User: The target is a peptidylprolyl isomerase from Heterostelium pallidum: MGVDKVVIKAGNGIKPPKGVTVTVHYIGKLKDGTIFDNSIKKGVPYTFKLGFGKVIKGWDQGVAEMSVGEKAELTITPDLGYGARGIPGVIPGNSVLIFEVELITFK
The starting nanobody is: QVQLAESGGGLVQPGGSLRLSCSASGGFDGIQYIGWYRQAPGKQRELVASIFEIFGERTNYADSVKGRFTISRDNVEKRVYLEMNNLKPEDTAVYYCNALLDDLDYWGQGTQVTVSS

Structure prediction before any mutation:
């Protein structure tokens, strides 16, 4: 199993179906705690079409299990993240990725 | 399978400019990482600049080229460019375009850049 989800704040139980546009806030970090991205610091939530490979596989799988208002920690193995190569200079190869994700809305 | 081709290298004086171009068979759709690397004789291949997707399009630059080099992507022309300004003799190398698709590396054949004092 490549995505592990731990609920931090419960949502309303309404999960986004495949193909909807979801809006999230997130903090992405490596296993050692290094933060590589933070939408809250940027001040702009991130919006994407769910289930269509617009994000890493671990997000498509993990966010599909979240409900609106839910905040969760997603732990994503490299095969559902950026793989053996990573993103050179930014994310090392074979990185486990840890995301705190808040599902704000979908439409 | 992706085939990459570089162009735009050449001989230039210090302080000069060059623009490298990389094309991909079928364009860059679905390719989440494109990087420019360089290798000087007797040295290891090193990352120069990259353009990639981490929740939106991002760029990264080696410290040695920050402020001088710019990577960009043109989806209409189906090309990735490396604009190189204020070139120094230390920038002399073969420059390679790299793409990652489905955790596989694809490399071009390289284009020579020579900065001669």
């Amino acid at each position: 199993m490549g995505v592990d989800k731990v609920v931090i704040k419960a949502g309303n139980g309404i999960k986004p179906p495949k193909g909807v546009t979801v809006t999230v806030h997130y903090i992405g970090k490596l296993k050692d705690g290094t933060i590589f991205d933070n939408s809250i610091k940027k001040g702009v939530p991130y919006t994407f079409k769910l289930g269509f490979g617009k994000v890493i596989k671990g997000w498509d799988q993990g966010v599909a299990e979240m409900s609106v208002g839910e905040k969760a920690e997603l732990t994503i193995t490299p095969d559902l993240g950026y793989g053996a190569r990573g993103i050179p200079g930014v994310i090392p190869g074979n990185s486990v990725l840890i995301f705190e994700v808040e599902l704000i809305t979908f439409k | 399978q992706v085939q990459l081709a570089e162009s735009g290298g050449g001989l230039v004086q210090p302080g000069g400019s060059l623009r490298l171009s990389c094309s991909a068979s079928g364009g860059f759709d679905g390719i989440q990482y494109i990087g420019w690397y360089r290798q000087a004789p007797g040295k290891q291949r090193e990352l120069v600049a990259s353009i990639f997707e981490i929740f939106g399009e991002r760029t990264n630059y080696a410290d040695s080229v920050k402020g001088r080099f710019t990577i960009s992507r043109d989806n209409v022309e189906k090309r990735v460019y490396l604009e190189m300004n204020n070139l120094k003799p230390e920038d002399t190398a073969v420059y390679y375009c790299n793409a990652l698709l489905d955790d596989l590396d694809y490399w071009g054949q390289g284009t020579q850049v020579t900065v001669s004092s």
Where do they meet?

Reply: The site is a pocket lined by the target's Y26, F36, Y46, V55, I56, W59 and F99, beside a loop running from G83 to I91. Each chain is numbered sequentially, with no antibody scheme. All structures and binding effects here are computed, not measured.

The binder's CDR2 places I54 and F55 in the pocket, and its R58 pairs with target D37. Binder Y33 and F52 lie against the loop, while Y37, N98, L100 and D105 surround target R85.

User: What does G56→R in CDR2 do?

Reply: Predicted binding is unchanged. Glycine only grazes target Y46, and arginine merely brushes S39, K42, V44 and Y46. Binder F55 gains a backbone hydrogen bond to target Y46, with no net benefit. The starting design remains the incumbent, the best so far.

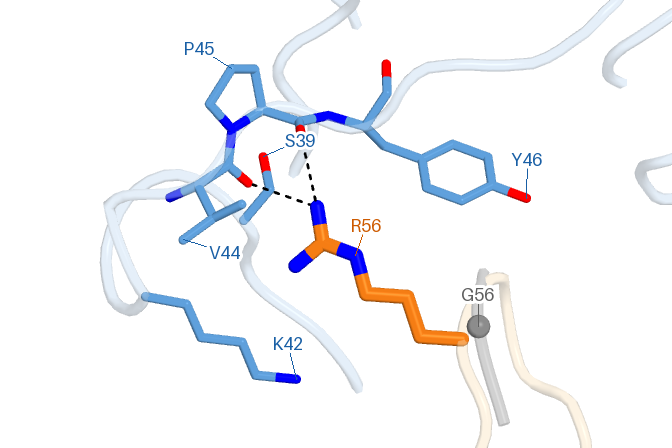
G56→R near target S39, K42, V44 and Y46, with the old side chain gray, the new one orange and target residues blue. Dashes in these pictures mark polar contacts in a single prediction; the text goes by what most predictions agree on, which may be fewer bonds.

User: And F55→I?

Reply: This reduces predicted binding. Phenylalanine rests against the target's Y26, Y46, V55, W59 and F99, whereas the mutant cannot be placed reliably. Isoleucine is also hydrophobic, so its branched shape may suit this aromatic pocket less well.

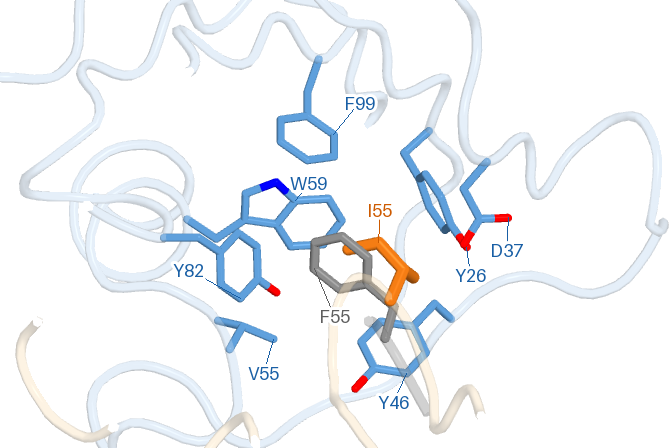
F55→I among target Y26, Y46, V55, W59 and F99.

User: What about F52→I with E53→Y?

Reply: Predicted binding is sharply reduced. In the incumbent, F52 covers target I87 and V90, and E53 hardly reaches target Y82. The mutant has no dependable pose, so a lost ring at one position cannot be told from added bulk at the other.

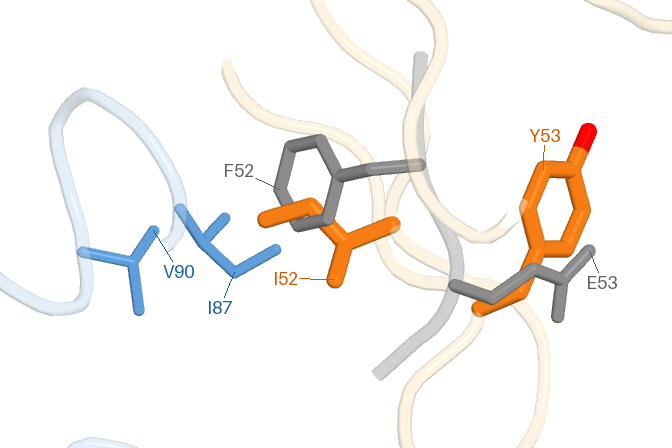
F52→I and E53→Y, with target I87 and V90.

User: How does Y33→R with L100→Y fare?

Reply: It leaves predicted binding greatly reduced, and the pose uncertain. Y33 in CDR1 lies on target I87 and P88, and L100 in CDR3 on target R85. Arginine might be unwelcome on a nonpolar patch beside another positive charge, but the pair does not isolate it.

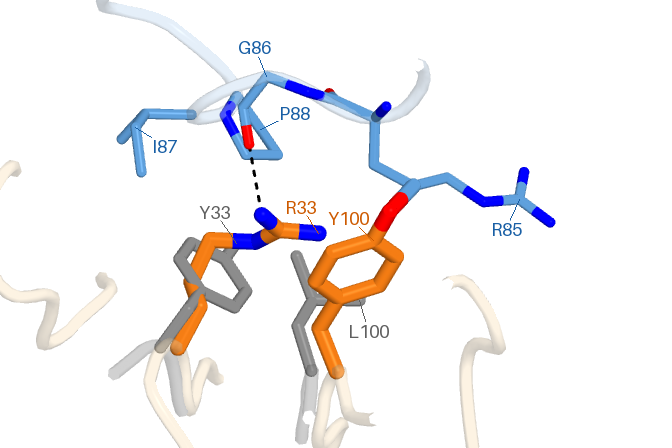
Y33→R and L100→Y beside target R85, I87 and P88.

User: And F52→I with F55→H?

Reply: Predicted binding is reduced, with no trustworthy pose. The mutant replaces both the ring on target I87 and V90 and the ring in the pocket. Histidine is more polar than phenylalanine and may be costly to bury, though either mutation could be responsible.

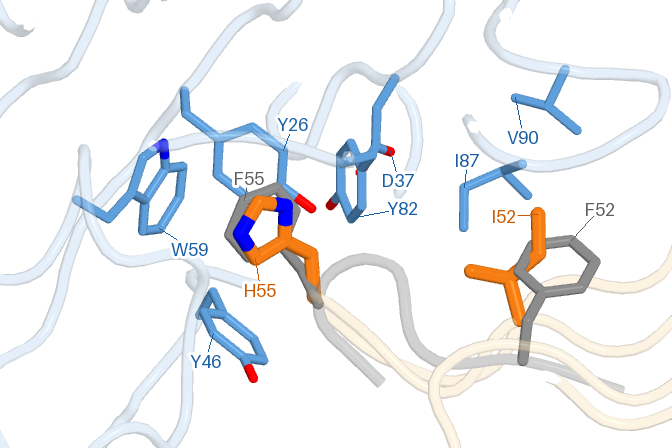
F52→I and F55→H, with target Y26, Y46, W59, I87 and V90.

User: What happens with I54→T and G56→S?

Reply: Together they reduce predicted binding. Binder I54 nestles against target F36, I87 and I91, where a smaller, polar threonine plausibly fits less well. Serine also restricts a backbone that glycine leaves flexible. With the pose unresolved, both explanations are conjecture.

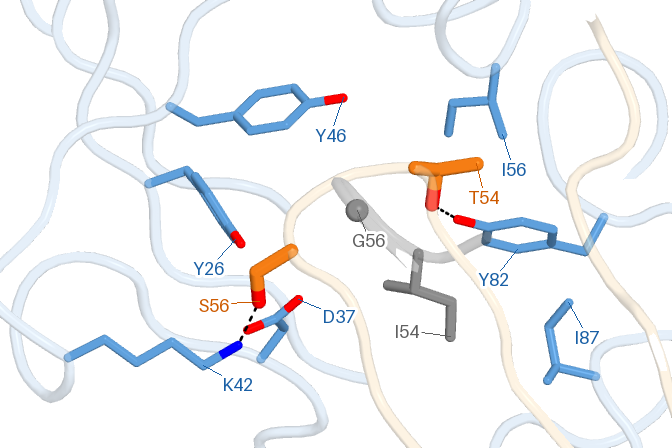
I54→T and G56→S near target Y26, Y46, Y82 and I87.

User: What about Q32→L with L100→Y?

Reply: Predicted binding is improved. Glutamine in CDR1 only skims target G53, while leucine settles onto target V55 and I56. Tyrosine keeps the contact with target R85 and adds hydrogen bonds to the backbone of A84 and R85, which leucine's side chain cannot make. Binder Y33 also gains target R85, and binder F55 gains target I56. Either mutation may contribute, and both enter the new incumbent.

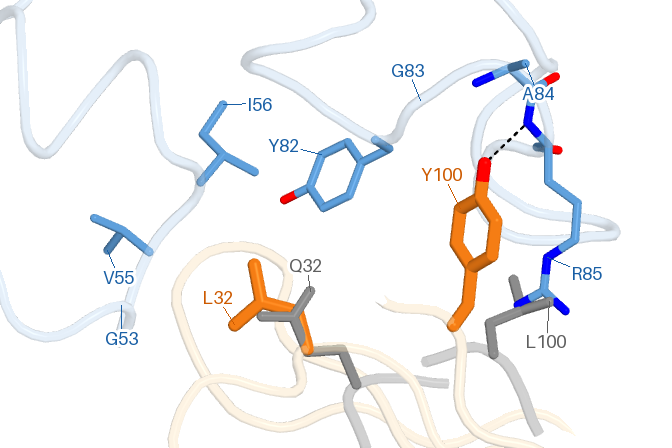
Q32→L and L100→Y, with target V55, I56, A84 and R85.

User: And G56→Q with Y100→E?

Reply: The result is a large reduction in predicted binding, without a reliable pose. In the incumbent, binder G56 makes a backbone hydrogen bond to target Y46, and Y100 holds the target's A84 and R85. Glutamate might seem a natural partner for R85, but it lacks tyrosine's broad ring and donor hydroxyl. Its share of the loss is unknown.

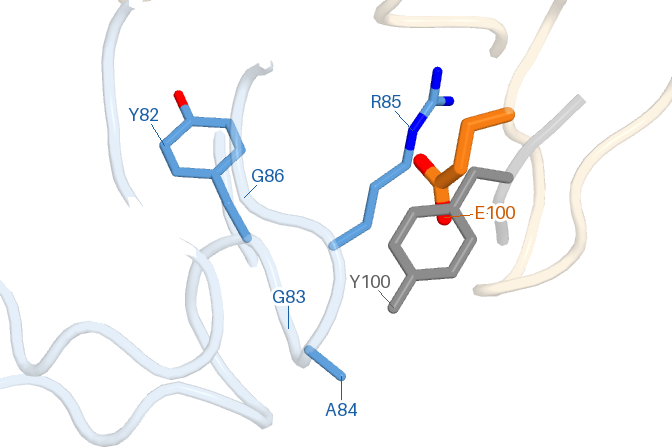
Y100→E beside target Y82, A84 and R85.

User: What does G56→R do in this incumbent?

Reply: Here predicted binding is reduced. The glycine's backbone bond to target Y46 disappears, arginine sits near the likewise positive target K42, and binder F55 loses target V55 and I56. A mutation tolerated earlier now seems to disturb the seating of CDR2.

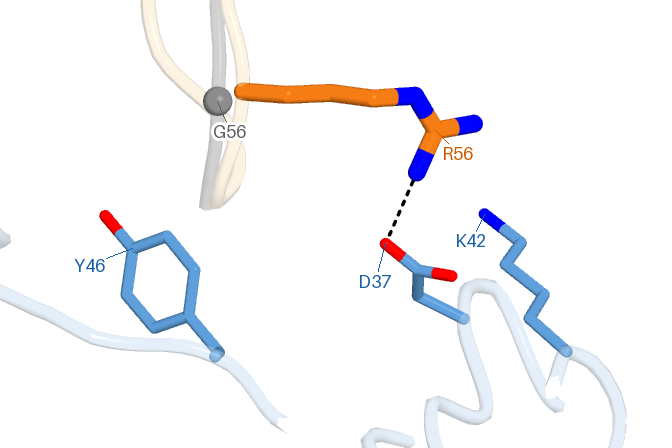
G56→R near target D37, K42 and Y46.

User: How about L32→I with Y100→D?

Reply: Predicted binding is heavily reduced, and no pose is convincing. Isoleucine changes the shape that meets target V55 and I56, while aspartate is much shorter than the tyrosine lying along target R85. An acid at binder position 100 again accompanies a large loss, though again with a second mutation.

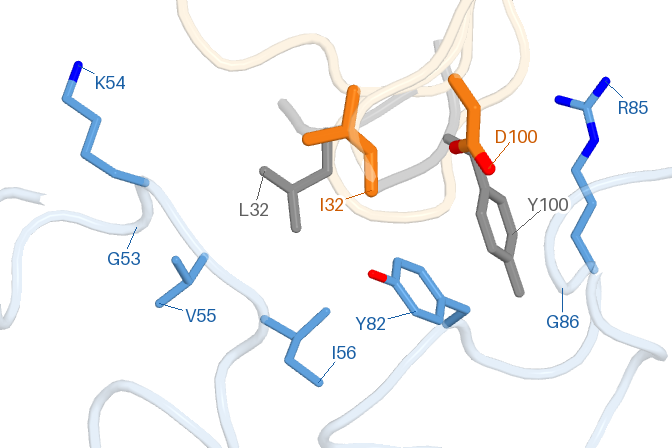
L32→I and Y100→D, with target V55, I56, Y82 and R85.

User: And L32→M with Y100→G?

Reply: This pair reduces predicted binding. Methionine trades leucine's snug contact with target V55 and I56 for glancing ones with I56, Y82 and I87. Glycine loses tyrosine's hydrogen bonds and scarcely meets target R85. Binder I54 leaves target Y82, and binder D102 loses its salt bridge to target K57. Binder D103 and D105 move against the target loop, apparently without compensating.

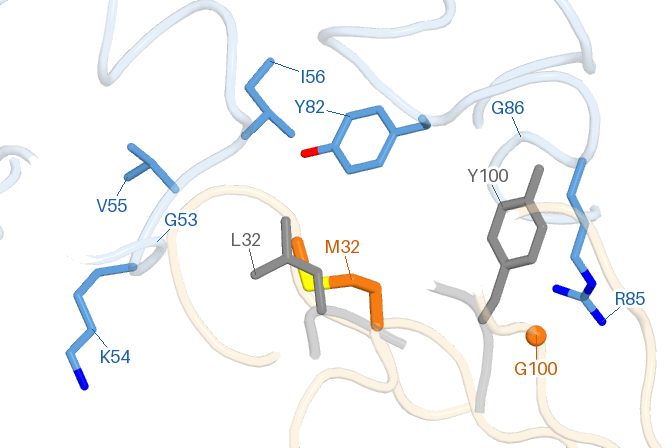
L32→M and Y100→G, with target V55, I56, Y82 and R85.

User: What comes of G56→D with D103→N?

Reply: Predicted binding is strongly reduced. Aspartate forms a salt bridge with target K42 but sits near the negative target D37, and the glycine's bond to target Y46 goes. In CDR3, asparagine bonds to the backbone of target G83 instead of A84. Binder Y100 also loses its bond to target A84, E53 its bond to target Y82, and F55 its contact with target I56. Other hydrogen bonds appear, so the contacts only partly explain so large a drop.

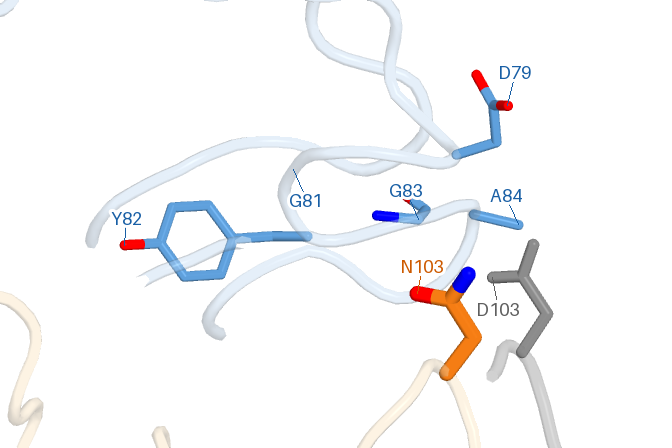
D103→N beside target Y82, G83 and A84.

User: What about Y33→F with F55→P?

Reply: Predicted binding is improved, and this mutant becomes the incumbent. Phenylalanine retains tyrosine's contacts with target R85, I87 and P88, suggesting the hydroxyl is dispensable. Proline gives up target V55 and I56, keeps Y26, Y46, W59 and F99, and adds a backbone hydrogen bond to Y26. Its compact ring may stiffen CDR2 and suit an enzyme that acts on proline. Binder L47 also gains target P88, and Y100 bonds to the backbone of target Y82. Neither mutation can be credited alone.

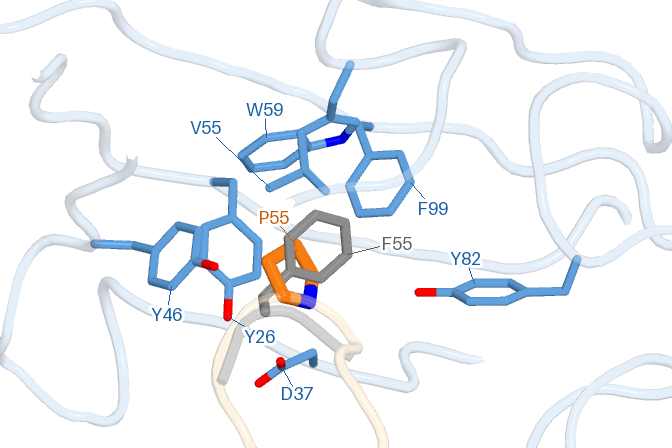
F55→P among target Y26, Y46, W59 and F99.

User: And G56→D with Y100→S?

Reply: That combination reduces predicted binding. Aspartate bonds to target Y26, pairs with K42 and leans on Y46, but loses glycine's backbone bond and again approaches target D37. Serine still touches target R85, yet seems too short for tyrosine's bonds to the backbone of Y82 and R85. Binder E53 loses its bond to target Y46, and I54 slips off target I87.

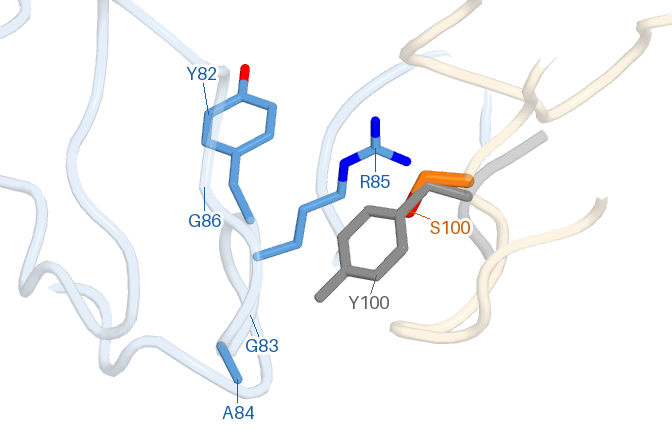
Y100→S beside target Y82, A84 and R85.

User: How does E53→I with P55→L compare?

Reply: Predicted binding is reduced. Isoleucine keeps the backbone bond to target Y82 but cannot replace glutamate's hydrogen bond to target Y46. Leucine meets the same aromatic residues as proline, without the backbone bond to target Y26, and binder I54 loses target I87. Hydrophobic contact alone appears insufficient here.

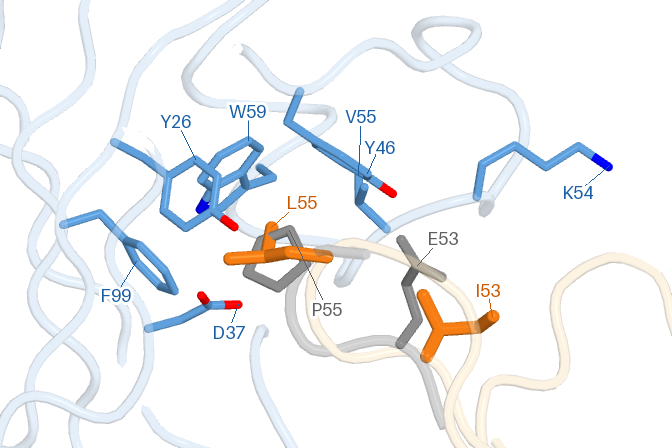
E53→I and P55→L, with target Y26, Y46, W59 and F99.

User: And G30→A with Y100→I?

Reply: These leave predicted binding reduced. In CDR1, alanine, like glycine, just brushes target G53. Isoleucine stays against target R85 but has no hydroxyl, and the bonds to the target backbone vanish. Binder F33 also loses target R85, and D29 its salt bridge to target K54, so both mutations may matter.

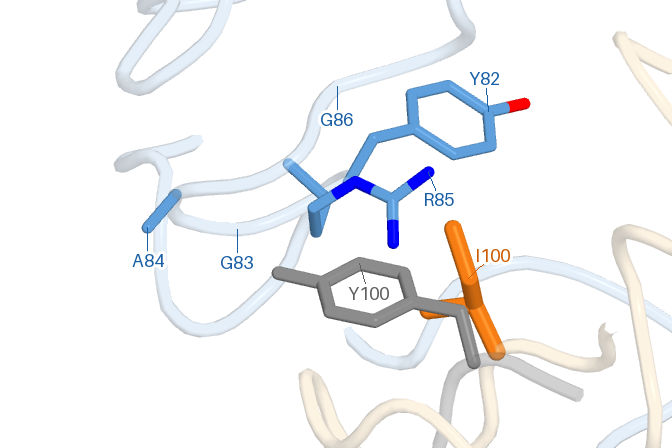
Y100→I beside target Y82, A84 and R85.

User: What does I54→L do?

Reply: It improves predicted binding and joins the incumbent. Leucine keeps target F36 and I91 and exchanges I87 for Y82, although binder Y100 loses its bond to the Y82 backbone. These side chains are isomers, so this single mutation points to shape: branching farther from the backbone probably fits better.

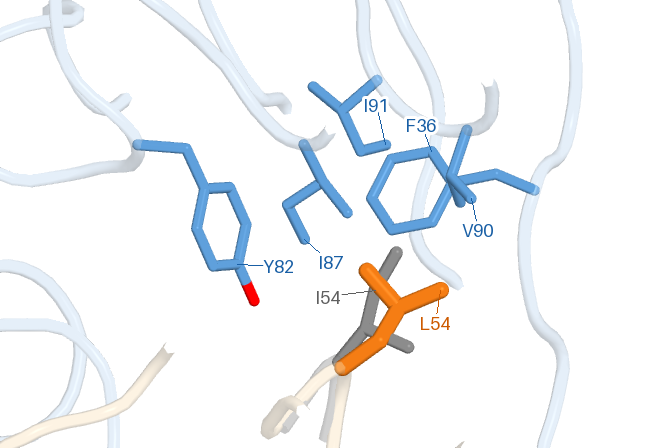
I54→L among target F36, Y82, I87 and I91.

User: And L54→F?

Reply: Predicted binding is reduced, so leucine stays. Phenylalanine keeps target F36, Y82 and I91 and also reaches I87 and V90. Those contacts do not explain the loss, though the larger ring may crowd the space.

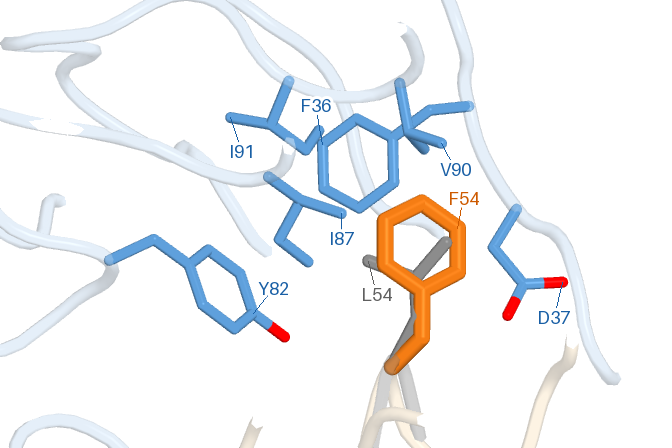
L54→F among target F36, Y82, I87, V90 and I91.

User: Which design is best overall?

Reply: The one carrying Q32→L, Y33→F, I54→L, F55→P and L100→Y. Its predicted binding is greatly improved over the start, and its modelled interface is confident.

Its sequence is: QVQLAESGGGLVQPGGSLRLSCSASGGFDGILFIGWYRQAPGKQRELVASIFELPGERTNYADSVKGRFTISRDNVEKRVYLEMNNLKPEDTAVYYCNAYLDDLDYWGQGTQVTVSS

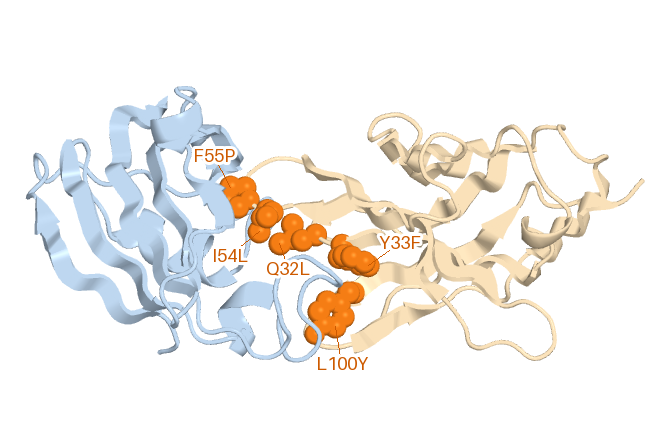
The final complex, with the target pale blue, the binder pale orange and side chains that differ from the start as orange spheres.

User: What does this target want from a binder?

Reply: The predictions favor a closely fitted CDR2, with proline at binder position 55 against target Y26, Y46 and W59, and leucine at 54 against target F36, Y82 and I91. Alongside, they keep glycine at 56 and glutamate at 53, both bonding to target Y46.

Around the pocket, they favor binder L32 on target K54, V55 and I56, aromatic rings at binder 33 and 52 on the target loop around I87, and binder Y100 along target R85, bonding to the loop backbone. Binder D29, R58, D102 and D105 supply salt bridges to target K54, D37, K57 and R85, respectively.

They argue against phenylalanine at binder 54, isoleucine at 55 and arginine at 56. More tentatively, since the evidence comes from paired mutations, they disfavor arginine at 33, isoleucine at 52, aspartate at 56, and acidic or small side chains at 100.